Biochemist: The target is an Rrf2 family transcriptional regulator from Phycisphaerae: MRLGRASSYAIFATAHLAQHMNGKPIQGRDIAEACGVPAGHLLKILQQLVRAQILSSERGPAGGFLLRKGARDITLLEIVEAIDGPISGDLQLRKVADEKEPTRRRLELTCRQVANHTRDVLRKADIAQLAGLR

The starting binder is a nanobody, numbered sequentially along its chain: QVQLVESGGGSVQAGGSLRLSCAASGSTFGIILMGWYRQAPGKQRELVAAILRNGYPGYADFVKGRFTISRDNAKNTVYLQMNSLKPEDTAVYYCKAYKLKPDDPHQVESYWGQGTQVTVSS

Here is the predicted structure of the unmutated complex.
Amino acid sequence: MRLGRASSYAIFATAHLAQHMNGKPIQGRDIAEACGVPAGHLLKILQQLVRAQILSSERGPAGGFLLRKGARDITLLEIVEAIDGPISGDLQLRKVADEKEPTRRRLELTCRQVANHTRDVLRKADIAQLAGLR
Amino acid sequence: QVQLVESGGGSVQAGGSLRLSCAASGSTFGIILMGWYRQAPGKQRELVAAILRNGYPGYADFVKGRFTISRDNAKNTVYLQMNSLKPEDTAVYYCKAYKLKPDDPHQVESYWGQGTQVTVSS
């Protein structure tokens, strides 16, 4: 399994905010410059994190983005799911096989277990750990 | 409307301590971040420390462990414990709060207090 590029940028941007916010908003262009990410692409990602209530923003020339909650309270799971959607074991199969078919049912159980384990690992990782903060 | 009232400023000898308080009143629901800035004569206002509603603090580099920010959510009050004070800490200290906008909770707006003077003499 591979984290998507957008999710990786979201994690790095949030960690940057945790390390460098120092109690005031940081402008999106400064976050993009610090992370080495194209400014337009990062702005979309930051807006998704605002929509998910992981970040907040202040408008105006002195404004920017800030953490909405403490870095210890921001999990990698919620960032990944805010950007890439819910991690689930759902199969993307067309309705050509009976849902009670034994092979299909066993595959669904396995995929659900993989998804649950992945979610559990990401839930236990937080931005404070990643950013080297206490 | 949010009103911020600072207190606890005054004069102290170098090496001494002071504890600043900032009480928020009015429409305080939705305040997510409160903090302290300072301004010495002829200088720009600079961040000192801030604290999120859940207690997560941030400090400017020059603080270097001398100051501690804390909050009491029941009283909508933040505190700045200032230890090992130096003459260069002399400034007017201002409280600032960021509040979620009622009509757009993805956005914040900020409010300032009137300031409290801190004077540290040699």
């Amino acid at each position: 399994m591979r984290l998507g590029r957008a999710s990786s940028y979201a994690i790095f941007a949030t960690a940057h905010l945790a390390q460098h916010m120092n109690g005031k908003p940081i402008q999106g262009r400064d976050i993009a410059e610090a992370c080495g990410v194209p400014a337009g692409h990062l702005l979309k990602i930051l807006q998704q994190l605002v929509r998910a209530q992981i970040l907040s923003s202040e408008r105006g020339p002195a404004g920017g983005f800030l953490l909405r909650k403490g870095a210890r309270d921001i999990t990698l799971l919620e960032i990944v799911e805010a950007i890439d959607g819910p991690i689930s074991g759902d199969l993307q199969l067309r309705k050509v096989a009976d849902e009670k078919e034994p092979t299909r049912r066993r595959l669904e159980l396995t995929c659900r277990q993989v998804a649950n384990h992945t979610r559990d690992v990401l839930r236990k990782a937080d931005i404070a750990q990643l950013a080297g903060l206490r | 409307q949010v009103q911020l009232v600072e207190s606890g400023g005054g004069s102290v000898q170098a090496g001494g301590s002071l504890r600043l308080s900032c009480a928020a009143s009015g429409s305080t629901f939705g305040i997510i971040l409160m903090g302290w800035y300072r301004q010495a004569p002829g200088k720009q206002r600079e961040l000192v420390a801030a604290i999120l509603r859940n207690g997560y603090p941030g400090y400017a580099d020059f603080v270097k462990g001398r100051f501690t920010i804390s909050r009491d959510n029941a009283k909508n009050t933040v505190y700045l414990q200032m230890n090992s004070l130096k003459p260069e800490d002399t400034a007017v200290y201002y409280c600032k709060a960021y509040k979620l906008k009622p009509d757009d909770p993805h956005q914040v707006e900020s409010y300032w207090g009137q300031g409290t003077q801190v004077t540290v003499s040699s």

How does it sit?

Structural biologist: Every structure and outcome here is predicted, and none is measured. The binder's CDR3 pairs backbones with target Ser57 through His106 and Val108, while its Tyr98 lies against target Pro25 and Glu58. CDR2 covers the target from Lys69 to Asp73, and binder Leu33, Leu47 and Ala50 gather around target Gly23.

Biochemist: What happens in CDR2 with histidine in place of Ala50 and serine in place of Asn54?

Structural biologist: This mutant is predicted to diminish binding sharply. Ala50 rests on target Gly23 and Asn54 hydrogen-bonds to target Asp73, but with both changed, no reliable pose emerges. Histidine may be too bulky for alanine's spot.

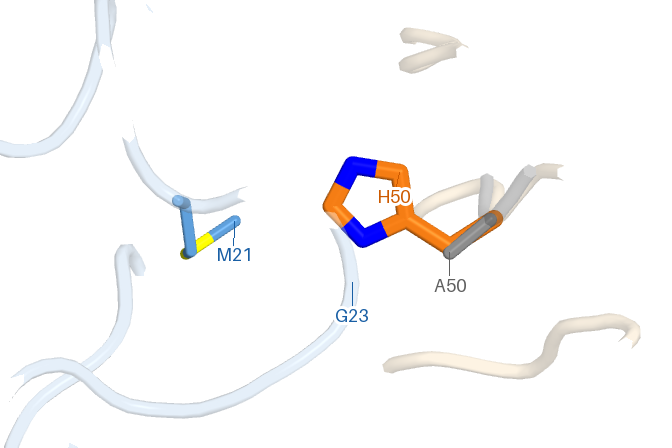
Histidine in place of Ala50 near target Met21 and Gly23, with the old side chain gray, the new one orange and target residues blue. Each close-up shows one of several predicted models, with close polar atoms joined by dashes; only those that persist from model to model count as bonds in the text.

Biochemist: And isoleucine in place of Tyr56 with asparagine in place of Tyr59, also in CDR2?

Structural biologist: The modelled interface improves, making this the current lead. Position 56 trades target Gly70 and Ala71 for a hydrophobic contact with Leu133, and binder Leu52 picks up target Leu67. Neither residue at 59 contacts the target steadily. The credit cannot be divided.

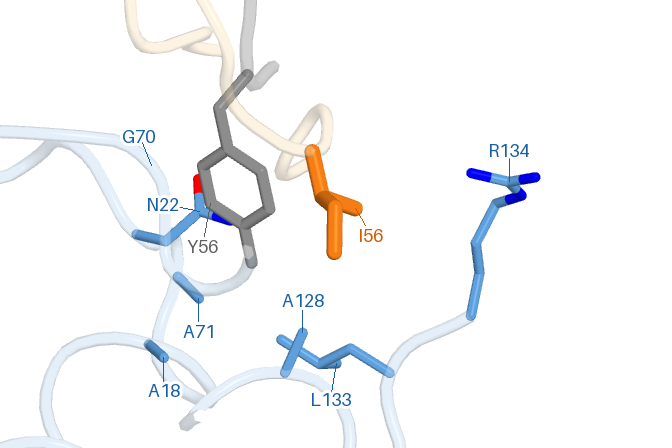
Isoleucine in place of Tyr56, with target Gly70, Ala71 and Leu133.

Biochemist: What about lysine in place of Asn54, plus asparagine in place of Tyr98 in CDR3?

Structural biologist: That is computed to be unfavorable. Asn54 now only grazes target Gly70 and Asp73, whereas Tyr98 packs against target Pro25 and Glu58. The mutant's placement is uncertain, perhaps because a small amide cannot replace the ring's broad surface.

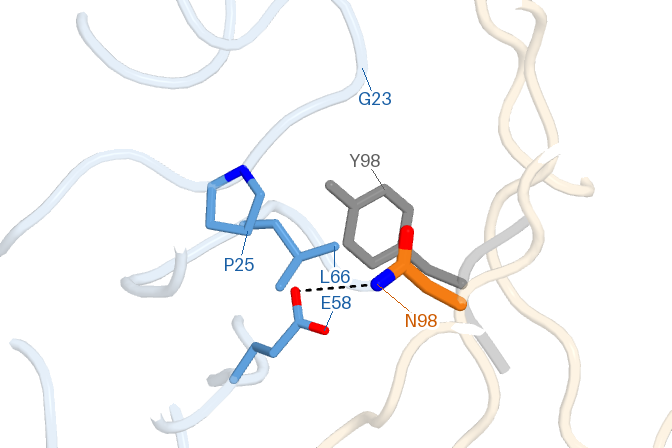
Asparagine in place of Tyr98, with target Pro25, Glu58 and Leu66.

Biochemist: Suppose we have alanine in place of Pro57 in CDR2 and glutamine in place of Pro105 in CDR3.

Structural biologist: The pair is predicted to be strongly deleterious, with no dependable pose. Contacts explain little: Pro57 has no steady partner, and Pro105 just brushes target Gln53, Ser56 and Arg68. Proline restricts the backbone, so either may help shape its loop.

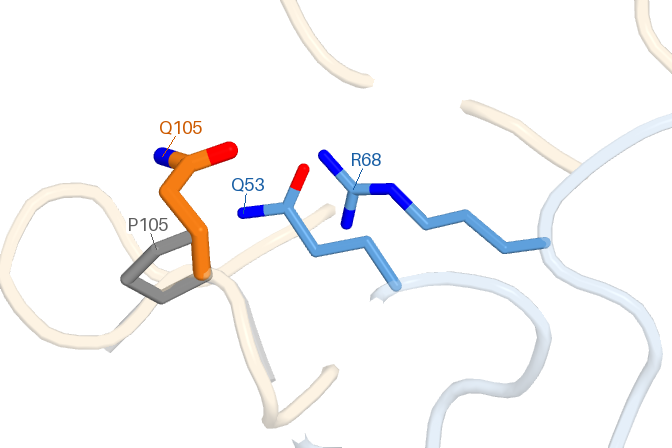
Glutamine in place of Pro105, with target Gln53 and Arg68.

Biochemist: How about glutamine in place of both Leu33 in CDR1 and Leu100 in CDR3?

Structural biologist: The modelled interface deteriorates severely. The leucines lie on target Gly23 and Arg68, respectively, and the mutant finds no convincing fit. Burying a polar amide without a hydrogen-bond partner is costly, which could apply at either site.

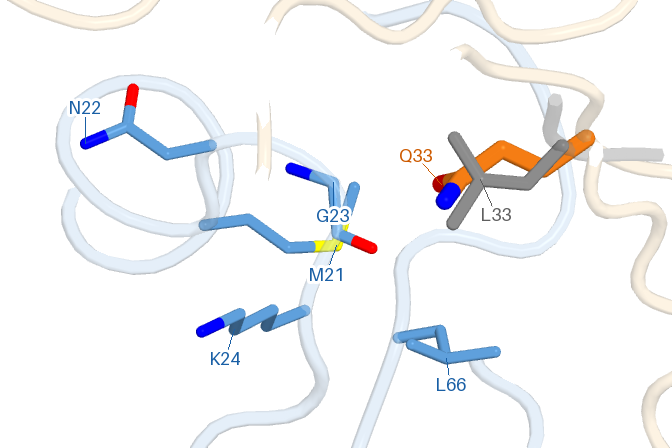
Glutamine in place of Leu33, with target Met21, Gly23 and Leu66.

Biochemist: Within CDR3, what of arginine in place of Tyr98 and isoleucine in place of Val108?

Structural biologist: These are computed to be highly unfavorable, and the pose becomes unreliable. Arginine might seem a match for target Glu58, but it removes the ring lying there. Isoleucine could also crowd the spot where Val108 pairs with target Ser57.

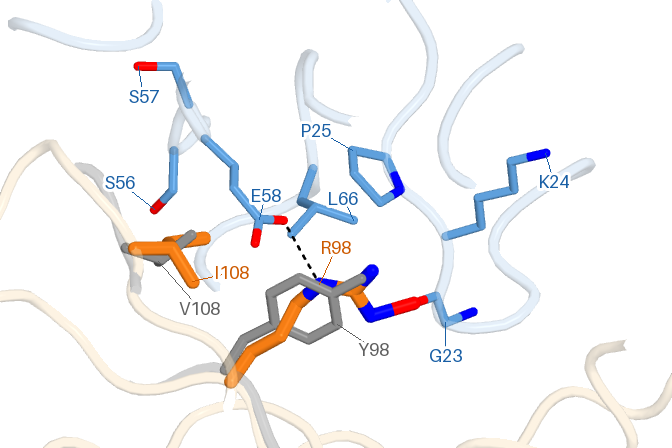
Arginine in place of Tyr98 and isoleucine in place of Val108, with target Pro25, Ser57 and Glu58.

Biochemist: And tyrosine in place of Pro105 alone?

Structural biologist: It is predicted to diminish binding greatly, leaving no credible pose. Since Pro105 hardly meets the target, I infer that the loop needs its rigidity or compactness, which would fit the glutamine mutant too.

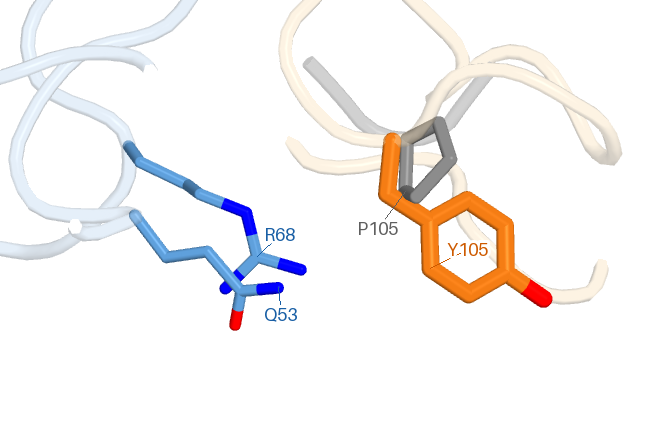
Tyrosine in place of Pro105, with target Gln53 and Arg68.

Biochemist: What does tyrosine in place of Leu52 do in CDR2?

Structural biologist: That change is predicted to boost binding and joins the current lead. Leucine packs only against target Leu67. Tyrosine also reaches target Met21, Arg68, Lys69 and Gly70, and hydrogen-bonds to the Leu67 backbone. A broad ring with a polar tip seems to suit this stretch.

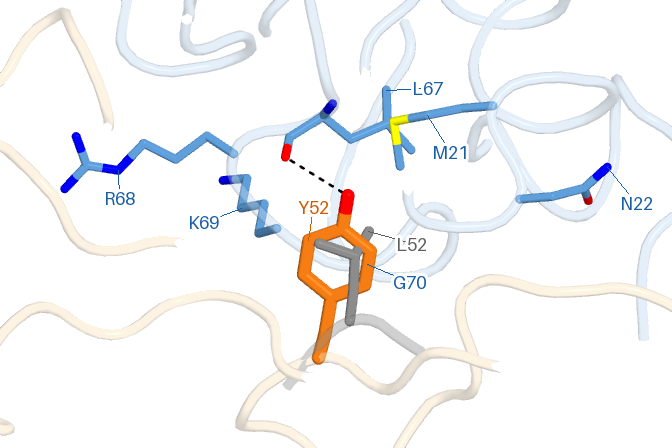
Tyrosine in place of Leu52, with target Met21 and Leu67 through Gly70.

Biochemist: Then isoleucine in place of Tyr52, with asparagine in place of Ser110 in CDR3?

Structural biologist: The modelled interface deteriorates drastically, with no trustworthy placement. Isoleucine lacks the ring and hydroxyl that Tyr52 offers around target Leu67, and asparagine may disturb Ser110's hydrogen bonding to target Glu58. Either could be responsible.

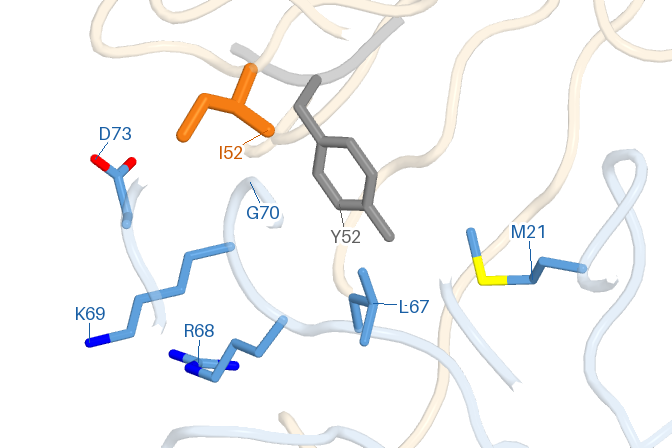
Isoleucine in place of Tyr52, with target Met21, Leu67 and Lys69.

Biochemist: How do isoleucine in place of Leu33 and histidine in place of Tyr98 fare?

Structural biologist: They are predicted to be deleterious. Position 33 moves from target Gly23 to Leu66. Histidine keeps tyrosine's contact with Leu66 but loses target Pro25 and Glu58, suggesting the smaller ring covers too little. Binder Ile56 gains target Arg134, apparently without compensating.

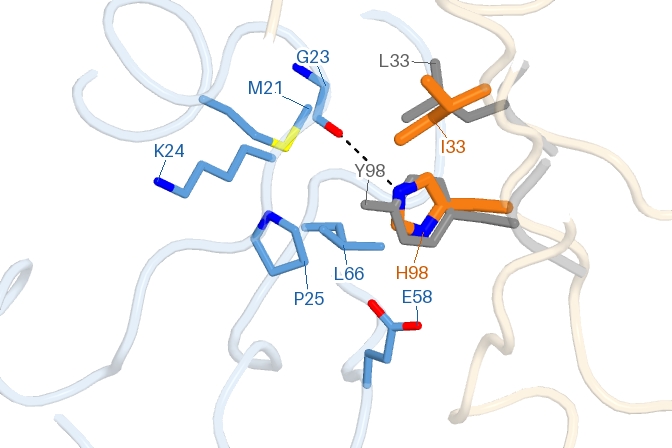
Histidine in place of Tyr98 and isoleucine in place of Leu33, with target Gly23, Pro25, Glu58 and Leu66.

Biochemist: What about leucine in place of Ile32 in CDR1, and histidine in place of Leu100?

Structural biologist: The combination is computed to be very unfavorable. Both positions still pack against target Arg68, histidine adds hydrogen bonds to it and to target Ser56, and binder Asn59 gains target Asn22. The contacts do not explain the loss.

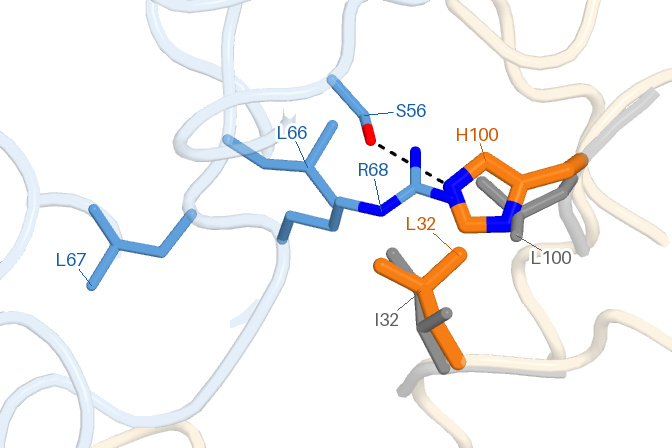
Leucine in place of Ile32 and histidine in place of Leu100, with target Ser56 and Arg68.

Biochemist: And arginine in place of Asn59?

Structural biologist: It is predicted to be neutral, so the current lead stands. Both residues merely skim target Asn22, and the added charge seems to find no partner.

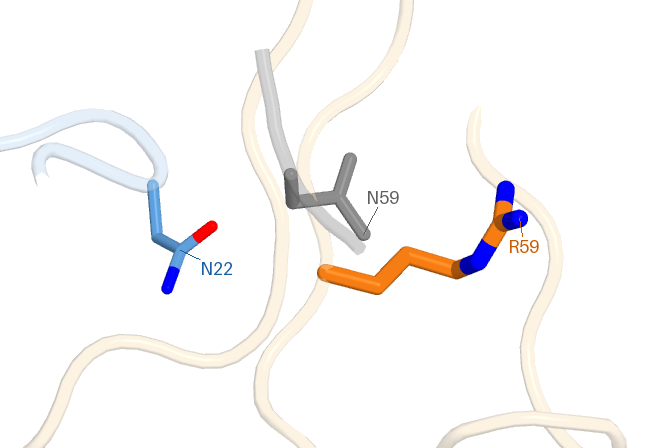
Arginine in place of Asn59, with target Asn22.

Biochemist: What comes of serine in place of Asn54 with tyrosine in place of Ile56?

Structural biologist: The mutant is predicted to be beneficial and becomes the current lead. Serine preserves the hydrogen bond to target Asp73. Isoleucine by now rests on target Arg72, and tyrosine extends that to Gly70 and Ala71, while binder Asn59 settles against target Asn22. Serine's presence here casts suspicion on His50 in the first mutant.

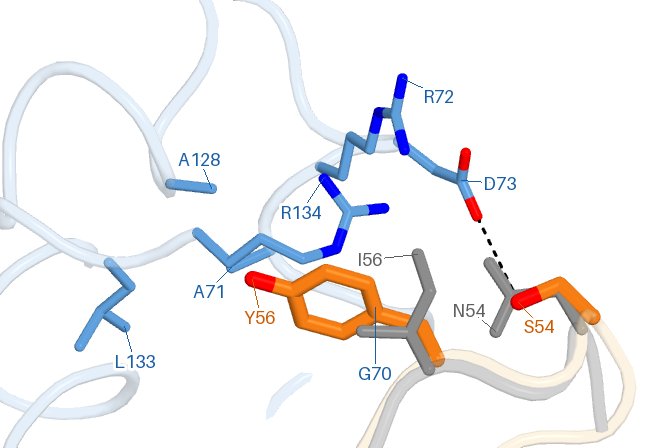
Tyrosine in place of Ile56 and serine in place of Asn54, with target Gly70 through Asp73.

Biochemist: Now phenylalanine in place of Tyr56, and aspartate in place of Tyr98?

Structural biologist: Together they are predicted to diminish binding substantially. Phenylalanine keeps tyrosine's contacts and adds target Ala128 and Leu133, and binder Pro105 gains a backbone hydrogen bond to target Arg68. Aspartate, however, gives up Tyr98's packing and puts a negative charge beside target Glu58, the likelier problem.

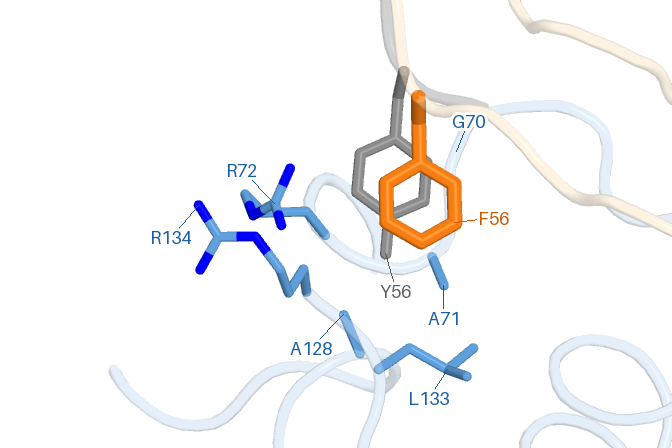
Phenylalanine in place of Tyr56, with target Arg72, Ala128 and Leu133.

Biochemist: What of aspartate in place of Tyr52 and glutamine in place of Tyr98?

Structural biologist: The modelled interface deteriorates profoundly, and no firm pose remains. One ring covered target Leu67, Lys69 and Gly70, the other Pro25, Glu58 and Leu66. Smaller polar side chains probably cannot fill those spaces.

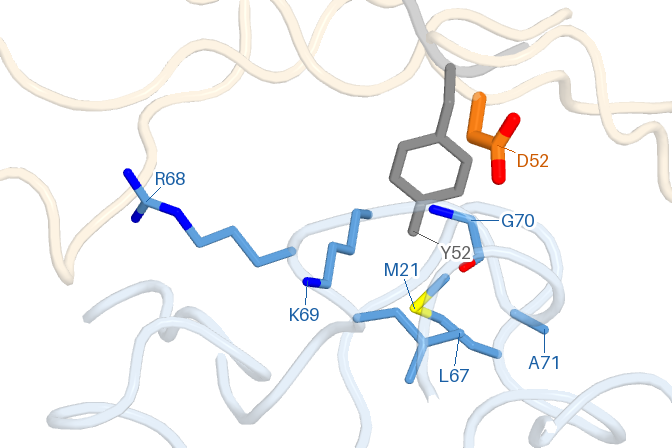
Aspartate in place of Tyr52, with target Leu67, Lys69 and Gly70.

Biochemist: And tyrosine in place of Ile32 with leucine in place of Tyr98?

Structural biologist: This is computed to be markedly unfavorable. Tyr32 stays on target Arg68 and adds a hydrogen bond to target Ser56, but Leu98 loses target Pro25 and scarcely reaches Glu58 and Leu66. Binder Gly58 also loses its backbone bond to target Gly23, and Asn59 its contact with target Asn22. Hydrophobicity alone may not suffice at 98.

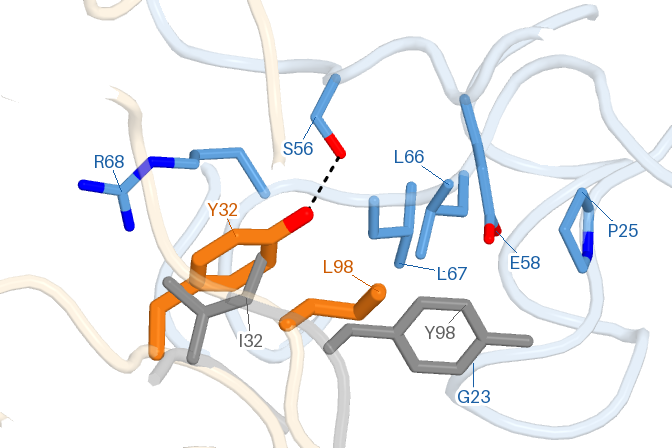
Tyrosine in place of Ile32 and leucine in place of Tyr98, with target Pro25, Ser56, Glu58 and Arg68.

Biochemist: How does threonine in place of Leu100 compare?

Structural biologist: The change is predicted to be neutral and is not kept. Threonine has only a glancing contact with target Arg68, though binder Pro105 gains a backbone bond to it. Binder Gly58 and Asn59 again lose their contacts. Leucine's packing appears dispensable.

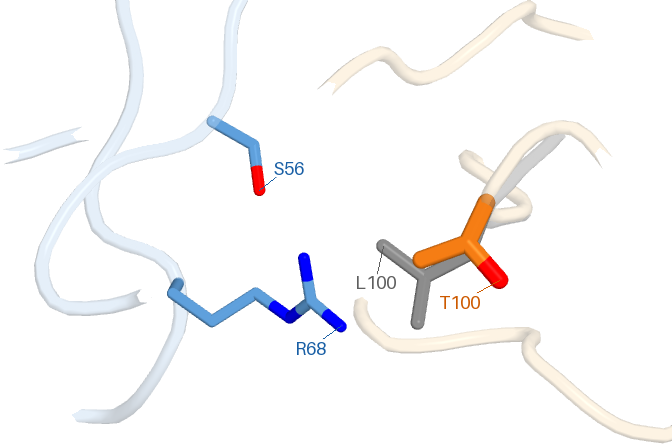
Threonine in place of Leu100, with target Ser56 and Arg68.

Biochemist: What about phenylalanine in place of Tyr56 and tyrosine in place of Asn59?

Structural biologist: The pair is predicted to boost binding and is carried forward. Phenylalanine retains target Gly70, Ala71 and Arg72 and adds Ala128 and Leu133, nonpolar neighbors that plausibly suit a ring without a hydroxyl. Position 59 swaps packing on target Asn22 for a backbone hydrogen bond, while binder Gly58 loses its bond to target Gly23. Neither change is isolated.

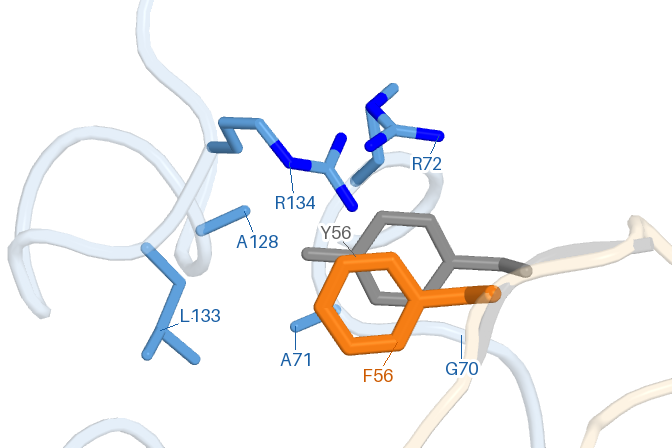
Phenylalanine in place of Tyr56, with target Gly70, Ala71, Arg72, Ala128 and Leu133.

Biochemist: Which design is best overall?

Structural biologist: That last mutant, whose sequence is: QVQLVESGGGSVQAGGSLRLSCAASGSTFGIILMGWYRQAPGKQRELVAAIYRSGFPGYADFVKGRFTISRDNAKNTVYLQMNSLKPEDTAVYYCKAYKLKPDDPHQVESYWGQGTQVTVSS

It differs from the start at Tyr52, Ser54 and Phe56, with Tyr59 restored. Its interface is confidently modelled and predicted to be far better.

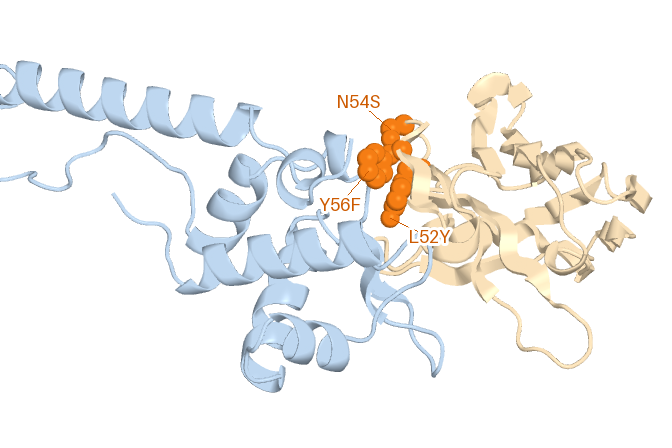
The final complex, with the target pale blue, the binder pale orange and side chains differing from the start as orange spheres.

Biochemist: So what does this target want from a binder?

Structural biologist: The predictions favor well-placed aromatic rings. Tyr52, the one gain traced to a single change, packs around target Leu67 and bonds to its backbone. Phe56 reaches target Ala128 and Leu133, although that position only ever changed alongside another. Tyr98 spans target Pro25, Glu58 and Leu66, and every mutant replacing it fares worse, though each carries a second change.

They also favor keeping binder His106 and Val108 paired with target Ser57, Ser110 bonded to target Glu58, and nonpolar Leu33 and Leu47 against target Gly23. Binder position 59 tolerates arginine, and 100 threonine. They argue against replacing Pro105 and, more tentatively, against bulk at binder position 50 or negative charge beside target Glu58.